# Shaping an antibody against an S4 domain protein

The target is an RNA-binding S4 domain-containing protein from Enterobacterales.

Target sequence: MKEKPTETVRLDKWLWAARFYKTRALAREMIEGGKVHYNGQRSKPGKIVELDAMLTLRQGNDERTVRIIGITEQRRPASEAVNLYEETAESIEKREKNGPGAQNERPDHAAP

Starting antibody Fv, with heavy and light chains each numbered sequentially: VH: QVQLQQSGPELVKPGASVKISCKASGYDFAAFALSWVKQRPGEGPEWIGRILPLNGKISSTGKFKDKATLTADKSSNTAYIHLSSLTSEDSAVYFCARVPRPGVLAYWGQGTTLTVSS VL: DIQMTQSPASLSASVGEAVTITCRLSENISTELAWYQQKQGKSPQLLVYRASKLAEGVPSRFSGSGSGTQFSLKINSLQPEDFGTYYCQHSDGSTLTFGGGTKLEIK

Folding the sequences together gives this model.
């Protein structure tokens, strides 16, 4: 069993810290279920996240593509968590074309 | 109210080394990359590299690989650039800058003037 | 490495005039291009990112345009506070390169 250094952050933990999912267990389920792609490909909960990586993830009825611009394992208030990523203009546009549900609060529907 | 406060001006002799500091406040220092930029008088800025304080990972241009060493101390929210084997070509203002988005430097320190003179 | 050429190197203009500064890249690659203003003795300040989007708080008299290998910054109705040096900056996602600058002096 590999000891996890404190300097790395797993994908499941990062998704929870960024408030895309309410629990780490839910984040793990979504990754394993193919609802989260890392740089265009299915991934594993233990993937170590990197700056500039592109995530495509399903969040309720919405699909988002975001660039990782901050990395932490701490789950911060929603106003700070939104600083960890930037949704692409294409992703925002696609969600607006596909129906209502325009962004009300960046990642807030995942709040604890 | 992101703030980046750099250490004061340095006057050093050729062949010496110097360490410039950049103390961060107003954001989660460990979570975001911090860049260093060199600017000689009358010249454009030149990107040296960046460090992610969380894990110490560095991205930099090869030009500075033997000149500059980037470090970060998470406990003091301070990043450092160490410049070695100084020559007059190293005389410049050095800026730290936080990247709010990949490739965009939106929050800058005030700059640190380094003068290398005999 | 990508070469960036800003032109003109210096420019004098009167308050109220429109000016255009250009930035050419040696390669046509899809990258993030930004424009900065720098006053003497100060750090650079972001004006434009992703070629055409204004940074927060930047007056609407500034605009960016361009794609491919040619990009422009335009200042409409030049104001006294606009003097300084302007830099373009290219990013390929992991490294950054700055142009040589355009010094703008107000007559």
């Amino acid at each position: 069993m590999k000891e996890k250094p404190t300097e790395t952050v797993r994908l499941d933990k990062w998704l929870w810290a960024a408030r895309f999912y309410k629990t780490r267990a839910l984040a793990r389920e979504m990754i394993e279920g193919g609802k989260v792609h890392y740089n265009g490909q299915r991934s594993k909960p233990g993937k170590i996240v990197e700056l500039d990586a592109m995530l495509t993830l399903r969040q309720g009825n919405d699909e988002r593509t975001v660039r990782i611009i901050g990395i932490t394992e701490q789950r911060r208030p929603a106003s700070e968590a939104v600083n960890l990523y930037e949704e692409t203009a294409e992703s925002i546009e696609k969600r607006e074309k596909n129906g209502p549900g325009a962004q009300n609060e960046r990642p807030d529907h995942a709040a604890p | 109210q992101v703030q980046l406060q750099q250490s004061g001006p340095e006057l050093v002799k050729p062949g010496a080394s110097v360490k410039i500091s950049c103390k961060a406040s107003g954001y989660d220092f460990a979570a975001f990359a911090l860049s260093w930029v060199k600017q000689r008088p009358g010249e454009g800025p030149e990107w040296i590299g960046r460090i992610l304080p969380l894990n110490g990972k560095i991205s930099s241009t090869g030009k500075f690989k033997d000149k500059a060493t980037l470090t970060a101390d998470k406990s003091s929210n301070t990043a450092y650039i160490h410049l070695s084997s100084l020559t007059s070509e190293d005389s410049a203002v050095y800026f730290c800058a936080r990247v709010p988005r990949p490739g965009v430097l939106a929050y800058w320190g005030q700059g640190t003037t380094l003068t290398v003179s005999s | 490495d990508i070469q960036m050429t800003q032109s003109p190197a210096s420019l004098s203009a009167s308050v109220g005039e429109a000016v255009t500064i250009t930035c050419r890249l040696s390669e046509n690659i899809s990258t993030e291009l930004a424009w900065y203003q720098q006053k003497q003795g100060k750090s650079p300040q972001l004006l434009v990112y992703r070629a055409s989007k204004l940074a927060e708080g930047v007056p609407s008299r500034f605009s960016g345009s361009g794609s491919g290998t040619q990009f422009s910054l335009k200042i409409n109705s030049l104001q006294p506070e606009d003097f300084g040096t302007y830099y373009c900056q290219h990013s390929d996602g992991s490294t950054l390169t700055f142009g040589g600058g355009t010094k703008l002096e107000i007559k």

Every structure and every effect on binding described here is a computational prediction, not a measurement.

## The heavy chain's CDR-H1 and CDR-H2 loops

The first step is heavy F32V, and computed binding goes down sharply. In the starting design, our baseline, Phe32 of CDR-H1 rests against the target's Gly70 and its helix residues Asn83 and Leu84. With valine, the complex can no longer be modelled reliably. Glycine leaves room for a flat ring to lie close to the backbone, and a short, branched side chain probably cannot cover that surface.

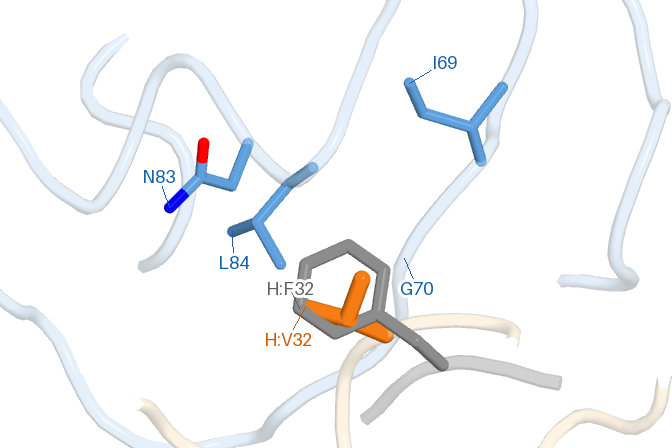
Heavy F32V beside target Ile69, Gly70, Asn83 and Leu84, with the old side chain in gray, the new one in orange and target residues in blue. Throughout, dashed lines are the polar contacts of just the one model drawn; the text goes by what most predictions agree on, which may be fewer bonds.

Heavy R50I, in CDR-H2, has a strongly negative predicted effect. Heavy Arg50 forms a salt bridge with Asp52 on a target strand, whereas the shorter, uncharged isoleucine finds no lasting partner. Elsewhere, heavy Asp28 gains a hydrogen bond to target Thr72, but that appears to be little compensation for the lost charge pair.

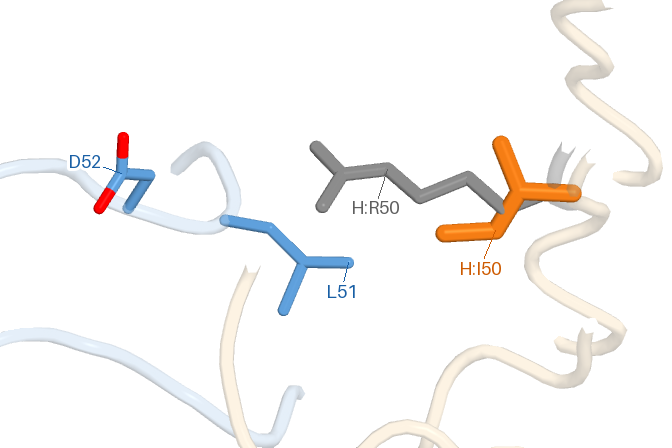
Heavy R50I with target Leu51 and Asp52.

With heavy N55R, the modelled interaction gets much weaker. Asn55 of CDR-H2 only grazes target Glu7, and arginine might seem a natural partner for that acid. Yet the variant has no dependable placement on the target. The faint original contact does not explain so large a loss, though arginine's bulk may be hard to accommodate.

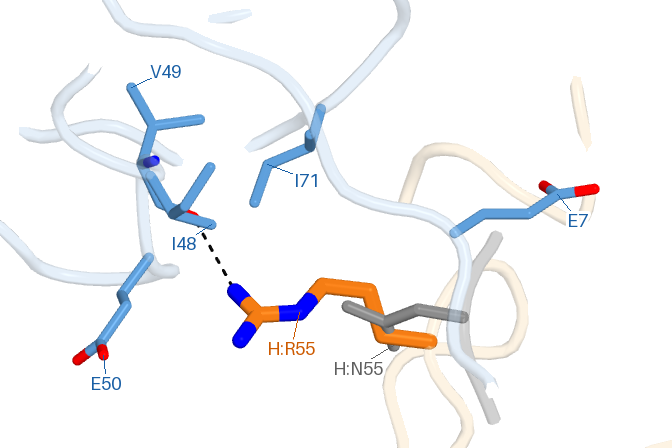
Heavy N55R near target Glu7, Ile48, Val49, Glu50 and Ile71.

Heavy D28S leaves computed binding about where it was. Asp28 of CDR-H1 brushes target Thr72, and serine makes no consistent contact at all. The negative charge here seems dispensable, but the baseline stays as it is.

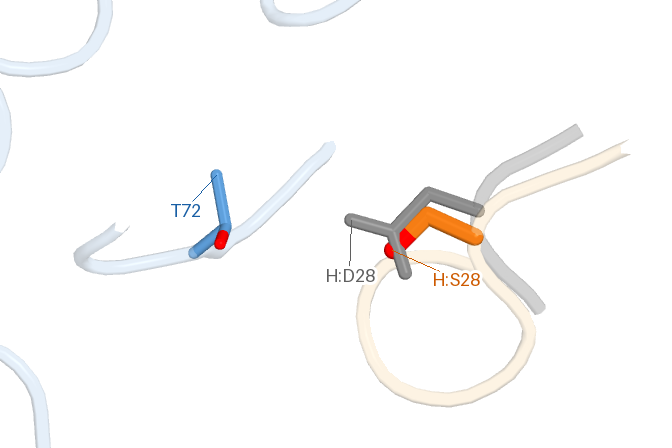
Heavy D28S with target Thr72.

## Around target Leu51 and Ile71, and across to the light chain

The next step combines heavy L52G with light G93R, and the predicted effect is strongly negative. Leu52 of CDR-H2 nestles against target Leu51 and Ile71, while glycine retains only a trace of the Leu51 contact. In CDR-L3, Gly93 skims target Asp52, and its arginine replacement makes a hydrogen bond involving backbone with target Arg67. Lost hydrophobic packing is a plausible cause, although the two substitutions cannot be judged separately.

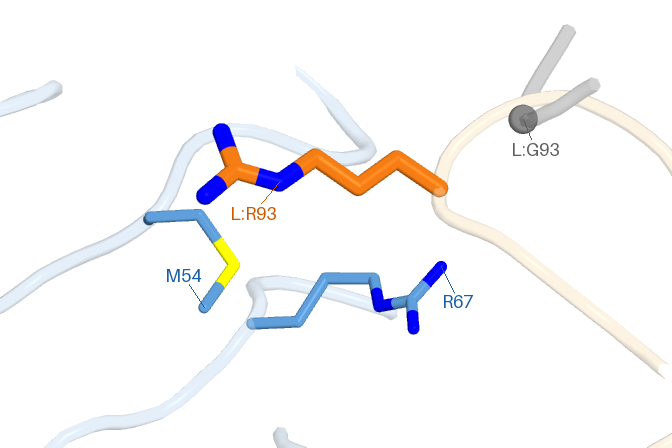
Light G93R with target Met54 and Arg67.

When heavy A31F and heavy L54S go in together, computed binding falls steeply. Ala31 of CDR-H1 shares a backbone-to-backbone hydrogen bond with target Ile71, and Leu54 of CDR-H2 leans on target Glu7 and the same Ile71. The variant yields no trustworthy structure of the complex. A large ring could crowd the backbone pairing, serine could leave Ile71 poorly covered, or both could happen.

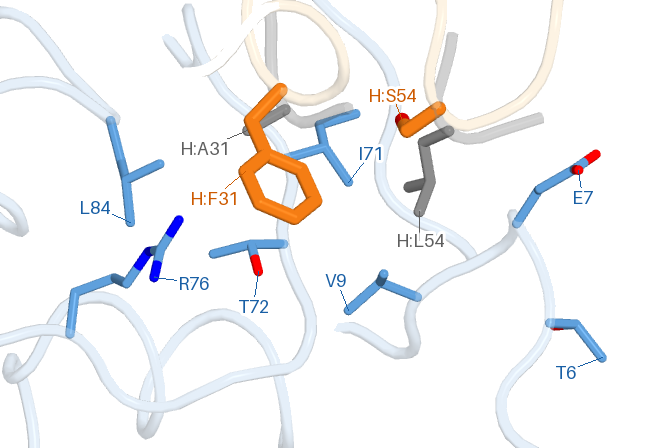
Heavy A31F and L54S among target residues including Glu7, Ile71, Thr72 and Leu84.

Pairing heavy L52G with light R50N makes the modelled interaction far weaker. This removes the leucine that meets target Leu51 and Ile71, along with the CDR-L2 arginine that forms a salt bridge to target Glu86. Asparagine has neither arginine's charge nor its reach. The antibody's position becomes uncertain, and the cost cannot be divided between the two substitutions.

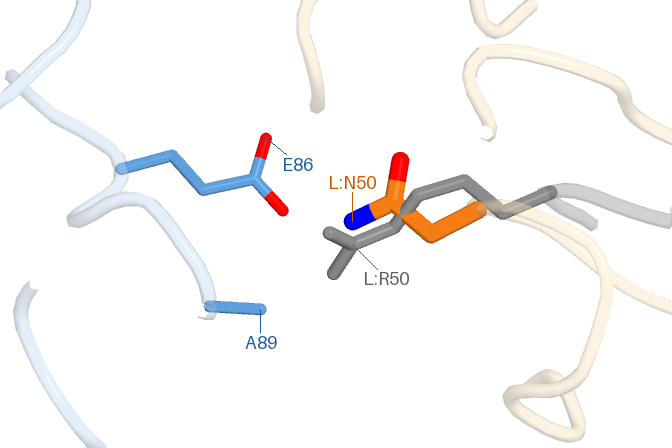
Light R50N with target Glu86 and Ala89.

Heavy A30G plus heavy L52D also sends computed binding far down. Ala30 of CDR-H1 has only a glancing contact with target Ile71, and glycine would make the loop more flexible. Aspartate would put a charge against target Leu51 and Ile71, where leucine offers a matching nonpolar surface. That mismatch is a likely culprit, but with two substitutions and no reliable model it remains an inference.

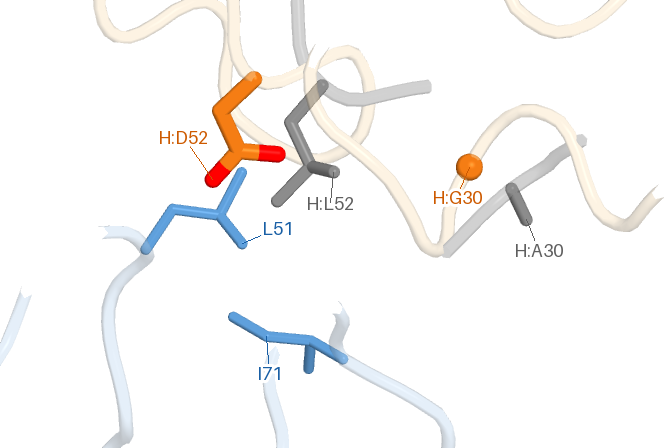
Heavy L52D and A30G with target Leu51 and Ile71.

For heavy L54P together with light G93A, the predicted effect is large and negative, and the binding arrangement is again unresolved. Proline would shorten heavy Leu54's reach toward target Glu7 and Ile71 while constraining the CDR-H2 backbone. Alanine adds a methyl group where light Gly93 passes target Asp52, and may restrict that loop too. Either could be responsible, so the starting design remains the baseline.

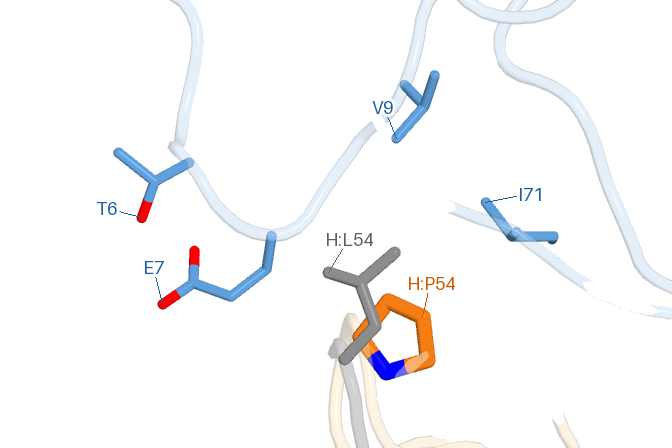
Heavy L54P, laid onto the earlier design's pose, with target Thr6, Glu7, Val9 and Ile71.

## Along the target's Arg67 to Ile71 stretch

Heavy F32Y lowers computed binding. Tyrosine keeps phenylalanine's contacts with target Gly70, Asn83 and Leu84, reaches Ile69, and adds a hydrogen bond to the Asn83 backbone. Meanwhile, heavy Leu52 loses its packing against target Ile71. Making room for the hydroxyl may disturb the surrounding fit, so an extra hydrogen bond need not be a net gain.

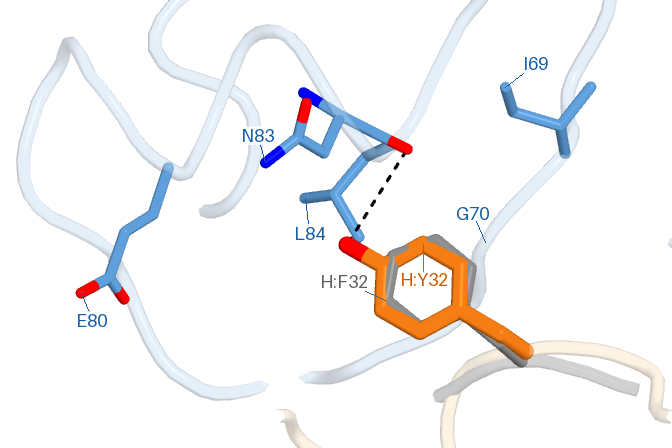
Heavy F32Y with target Ile69, Gly70, Glu80, Asn83 and Leu84.

With heavy G103R, in CDR-H3, the modelled interaction gets stronger. Gly103 has no persistent target contact, and the new arginine lies close to target Arg67. Two positive charges would ordinarily repel, so the contacts do not explain the gain. Replacing glycine might steady the loop, but that is speculation. The baseline now carries G103R.

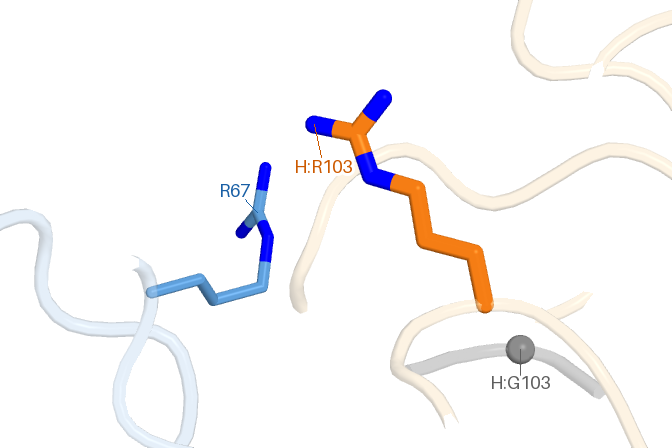
Heavy G103R with target Arg67.

On this new baseline, heavy F32A has a severely negative predicted effect. Phe32 here lies across target Ile69, Gly70 and Asn83, and cutting it to a methyl group leaves no credible model of the complex. Together with the valine and tyrosine results, this suggests that the site needs a full ring and prefers it without a hydroxyl.

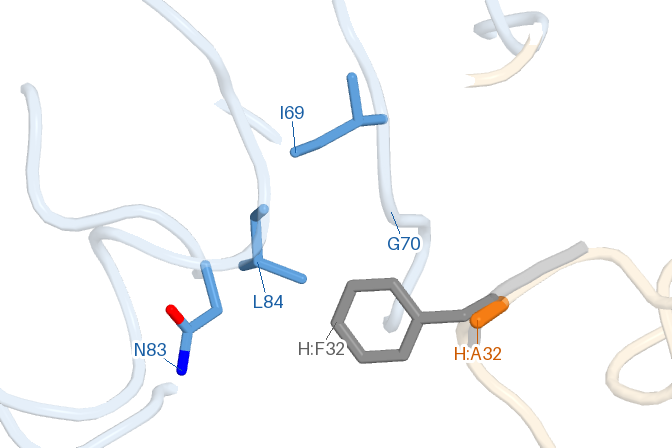
Heavy F32A with target Ile69, Gly70, Asn83 and Leu84.

Computed binding goes down with heavy L52V. Leucine's firm contacts with target Leu51 and Ile71 both become marginal. Valine is still hydrophobic but is one carbon shorter, so length appears to matter as well as nonpolar character. This lone substitution supports the suspicion that losing Leu52 contributes to the earlier drops with glycine and aspartate.

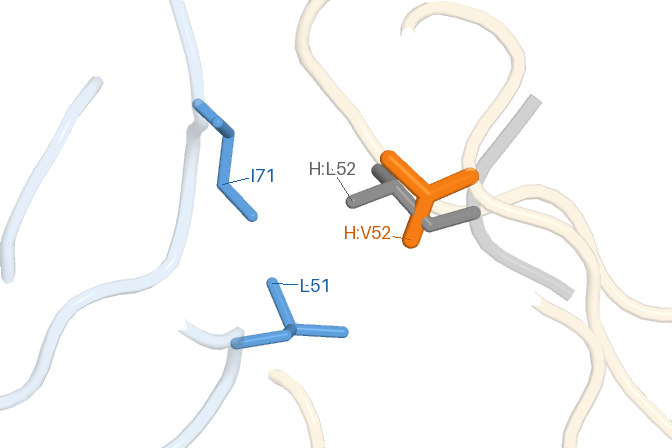
Heavy L52V with target Leu51 and Ile71.

Heavy P102M combined with heavy R103H leaves the modelled interaction essentially unchanged. Pro102 of CDR-H3 sits against target Arg67, Ile69 and Glu86, while methionine merely brushes Glu86. Histidine, usually neutral, swaps the close approach of like charges for a faint contact with target Arg67. Reduced repulsion might offset reduced packing, or neither may matter much. The baseline keeps Pro102 and Arg103.

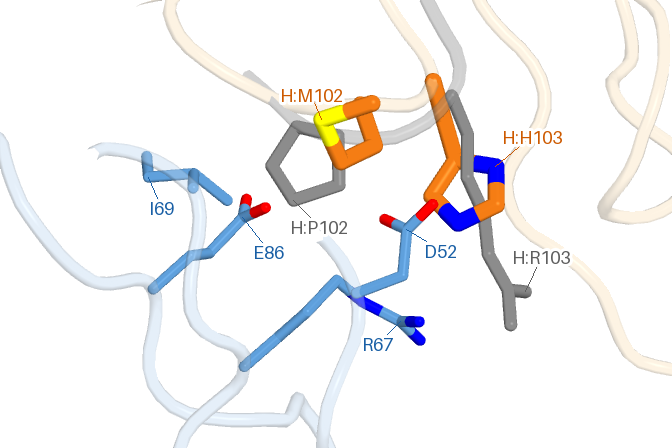
Heavy P102M and R103H with target Asp52, Arg67, Ile69 and Glu86.

The predicted effect of heavy A31S is negative. Serine preserves alanine's backbone hydrogen bond to target Ile71 and adds another to that residue's backbone, so the contacts alone do not account for the decline. A hydroxyl must shed water to enter an interface, and the new bond may not repay that cost.

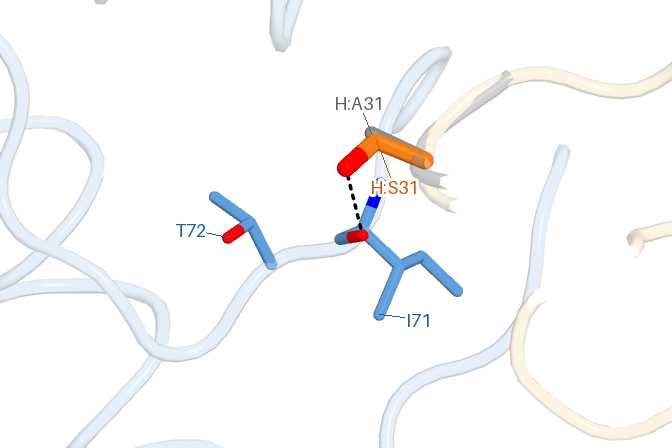
Heavy A31S with target Ile71 and Thr72.

## The interface rim and the CDR-H3 backbone

Heavy D28L and light D92Y are made together, and computed binding goes up. Where heavy Asp28 grazes only target Thr72, leucine lightly meets Thr72, Gln74 and Arg76. Position 92 in CDR-L3 has no stable target contact as either aspartate or tyrosine. Since serine at heavy 28 makes little difference, simply removing that charge is unlikely to be the explanation. Leucine's broader nonpolar surface may help, or the tyrosine may act indirectly. Neither is tested alone, and both join the baseline.

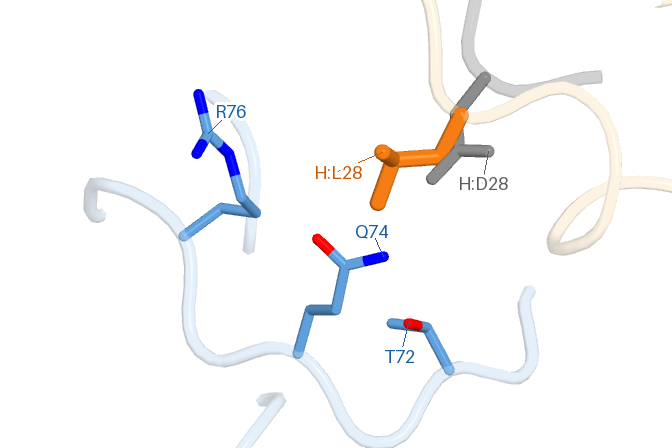
Heavy D28L with target Thr72, Gln74 and Arg76.

Heavy P100G makes the modelled interaction stronger. Neither proline nor glycine at this CDR-H3 position holds a contact with the target, but the antibody shifts its placement and heavy Asn55 comes to rest against target Thr6. Freeing the backbone from proline's ring may let the loop, and with it the whole Fv, settle more comfortably. This substitution is kept.

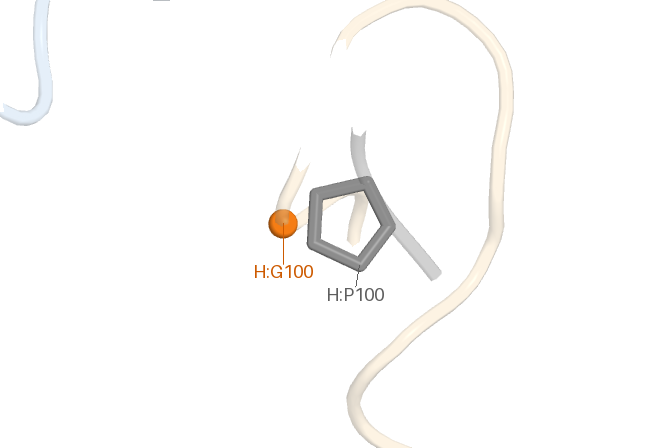
Heavy P100G, with no target residue close enough to be drawn.

## The resulting interface

The best design overall carries heavy D28L, P100G and G103R, plus light D92Y. Its computed binding is far stronger than that of the start, and its interface is predicted with confidence.

Final sequence: VH: QVQLQQSGPELVKPGASVKISCKASGYLFAAFALSWVKQRPGEGPEWIGRILPLNGKISSTGKFKDKATLTADKSSNTAYIHLSSLTSEDSAVYFCARVGRPRVLAYWGQGTTLTVSS VL: DIQMTQSPASLSASVGEAVTITCRLSENISTELAWYQQKQGKSPQLLVYRASKLAEGVPSRFSGSGSGTQFSLKINSLQPEDFGTYYCQHSYGSTLTFGGGTKLEIK

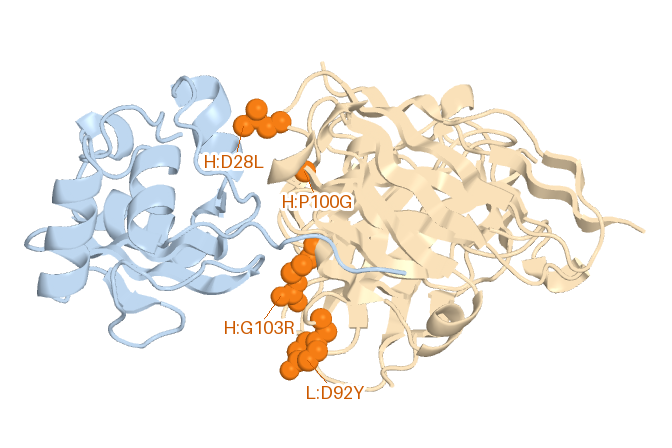
The whole final complex, with the target in pale blue, the antibody in pale orange and side chains that differ from the start as orange spheres.

## What this target wants from a binder

The predictions favor a closely fitted nonpolar core. Heavy position 32 does best with phenylalanine, lying across target Ile69, Gly70, Asn83 and Leu84. Heavy 52 suits leucine, long enough to reach target Leu51. Heavy 31 prefers alanine to serine, with its backbone paired to target Ile71. Heavy Leu54, against target Glu7 and Ile71, also looks worth keeping, though it is only replaced alongside other substitutions.

Around that core, the models favor positive side chains facing the target's acids. The clearest case is heavy Arg50 with target Asp52. In the final model, heavy Arg101 and light Arg50 both pair with target Glu86, and heavy framework Lys74 pairs with target Glu7, although none of these three is tested on its own.

The predicted gains come from outside the core: arginine at heavy 103, glycine at heavy 100, and the combination of light Tyr92 with heavy Leu28, which ends up against target Thr72. Their contacts explain these gains only in part, and Arg103 is no general case for bringing like charges together.

The predictions argue against shrinking heavy Phe32 or Leu52, making heavy 50 hydrophobic, placing arginine at heavy 55, and adding a hydroxyl at heavy 31 or 32, even when it brings a new hydrogen bond.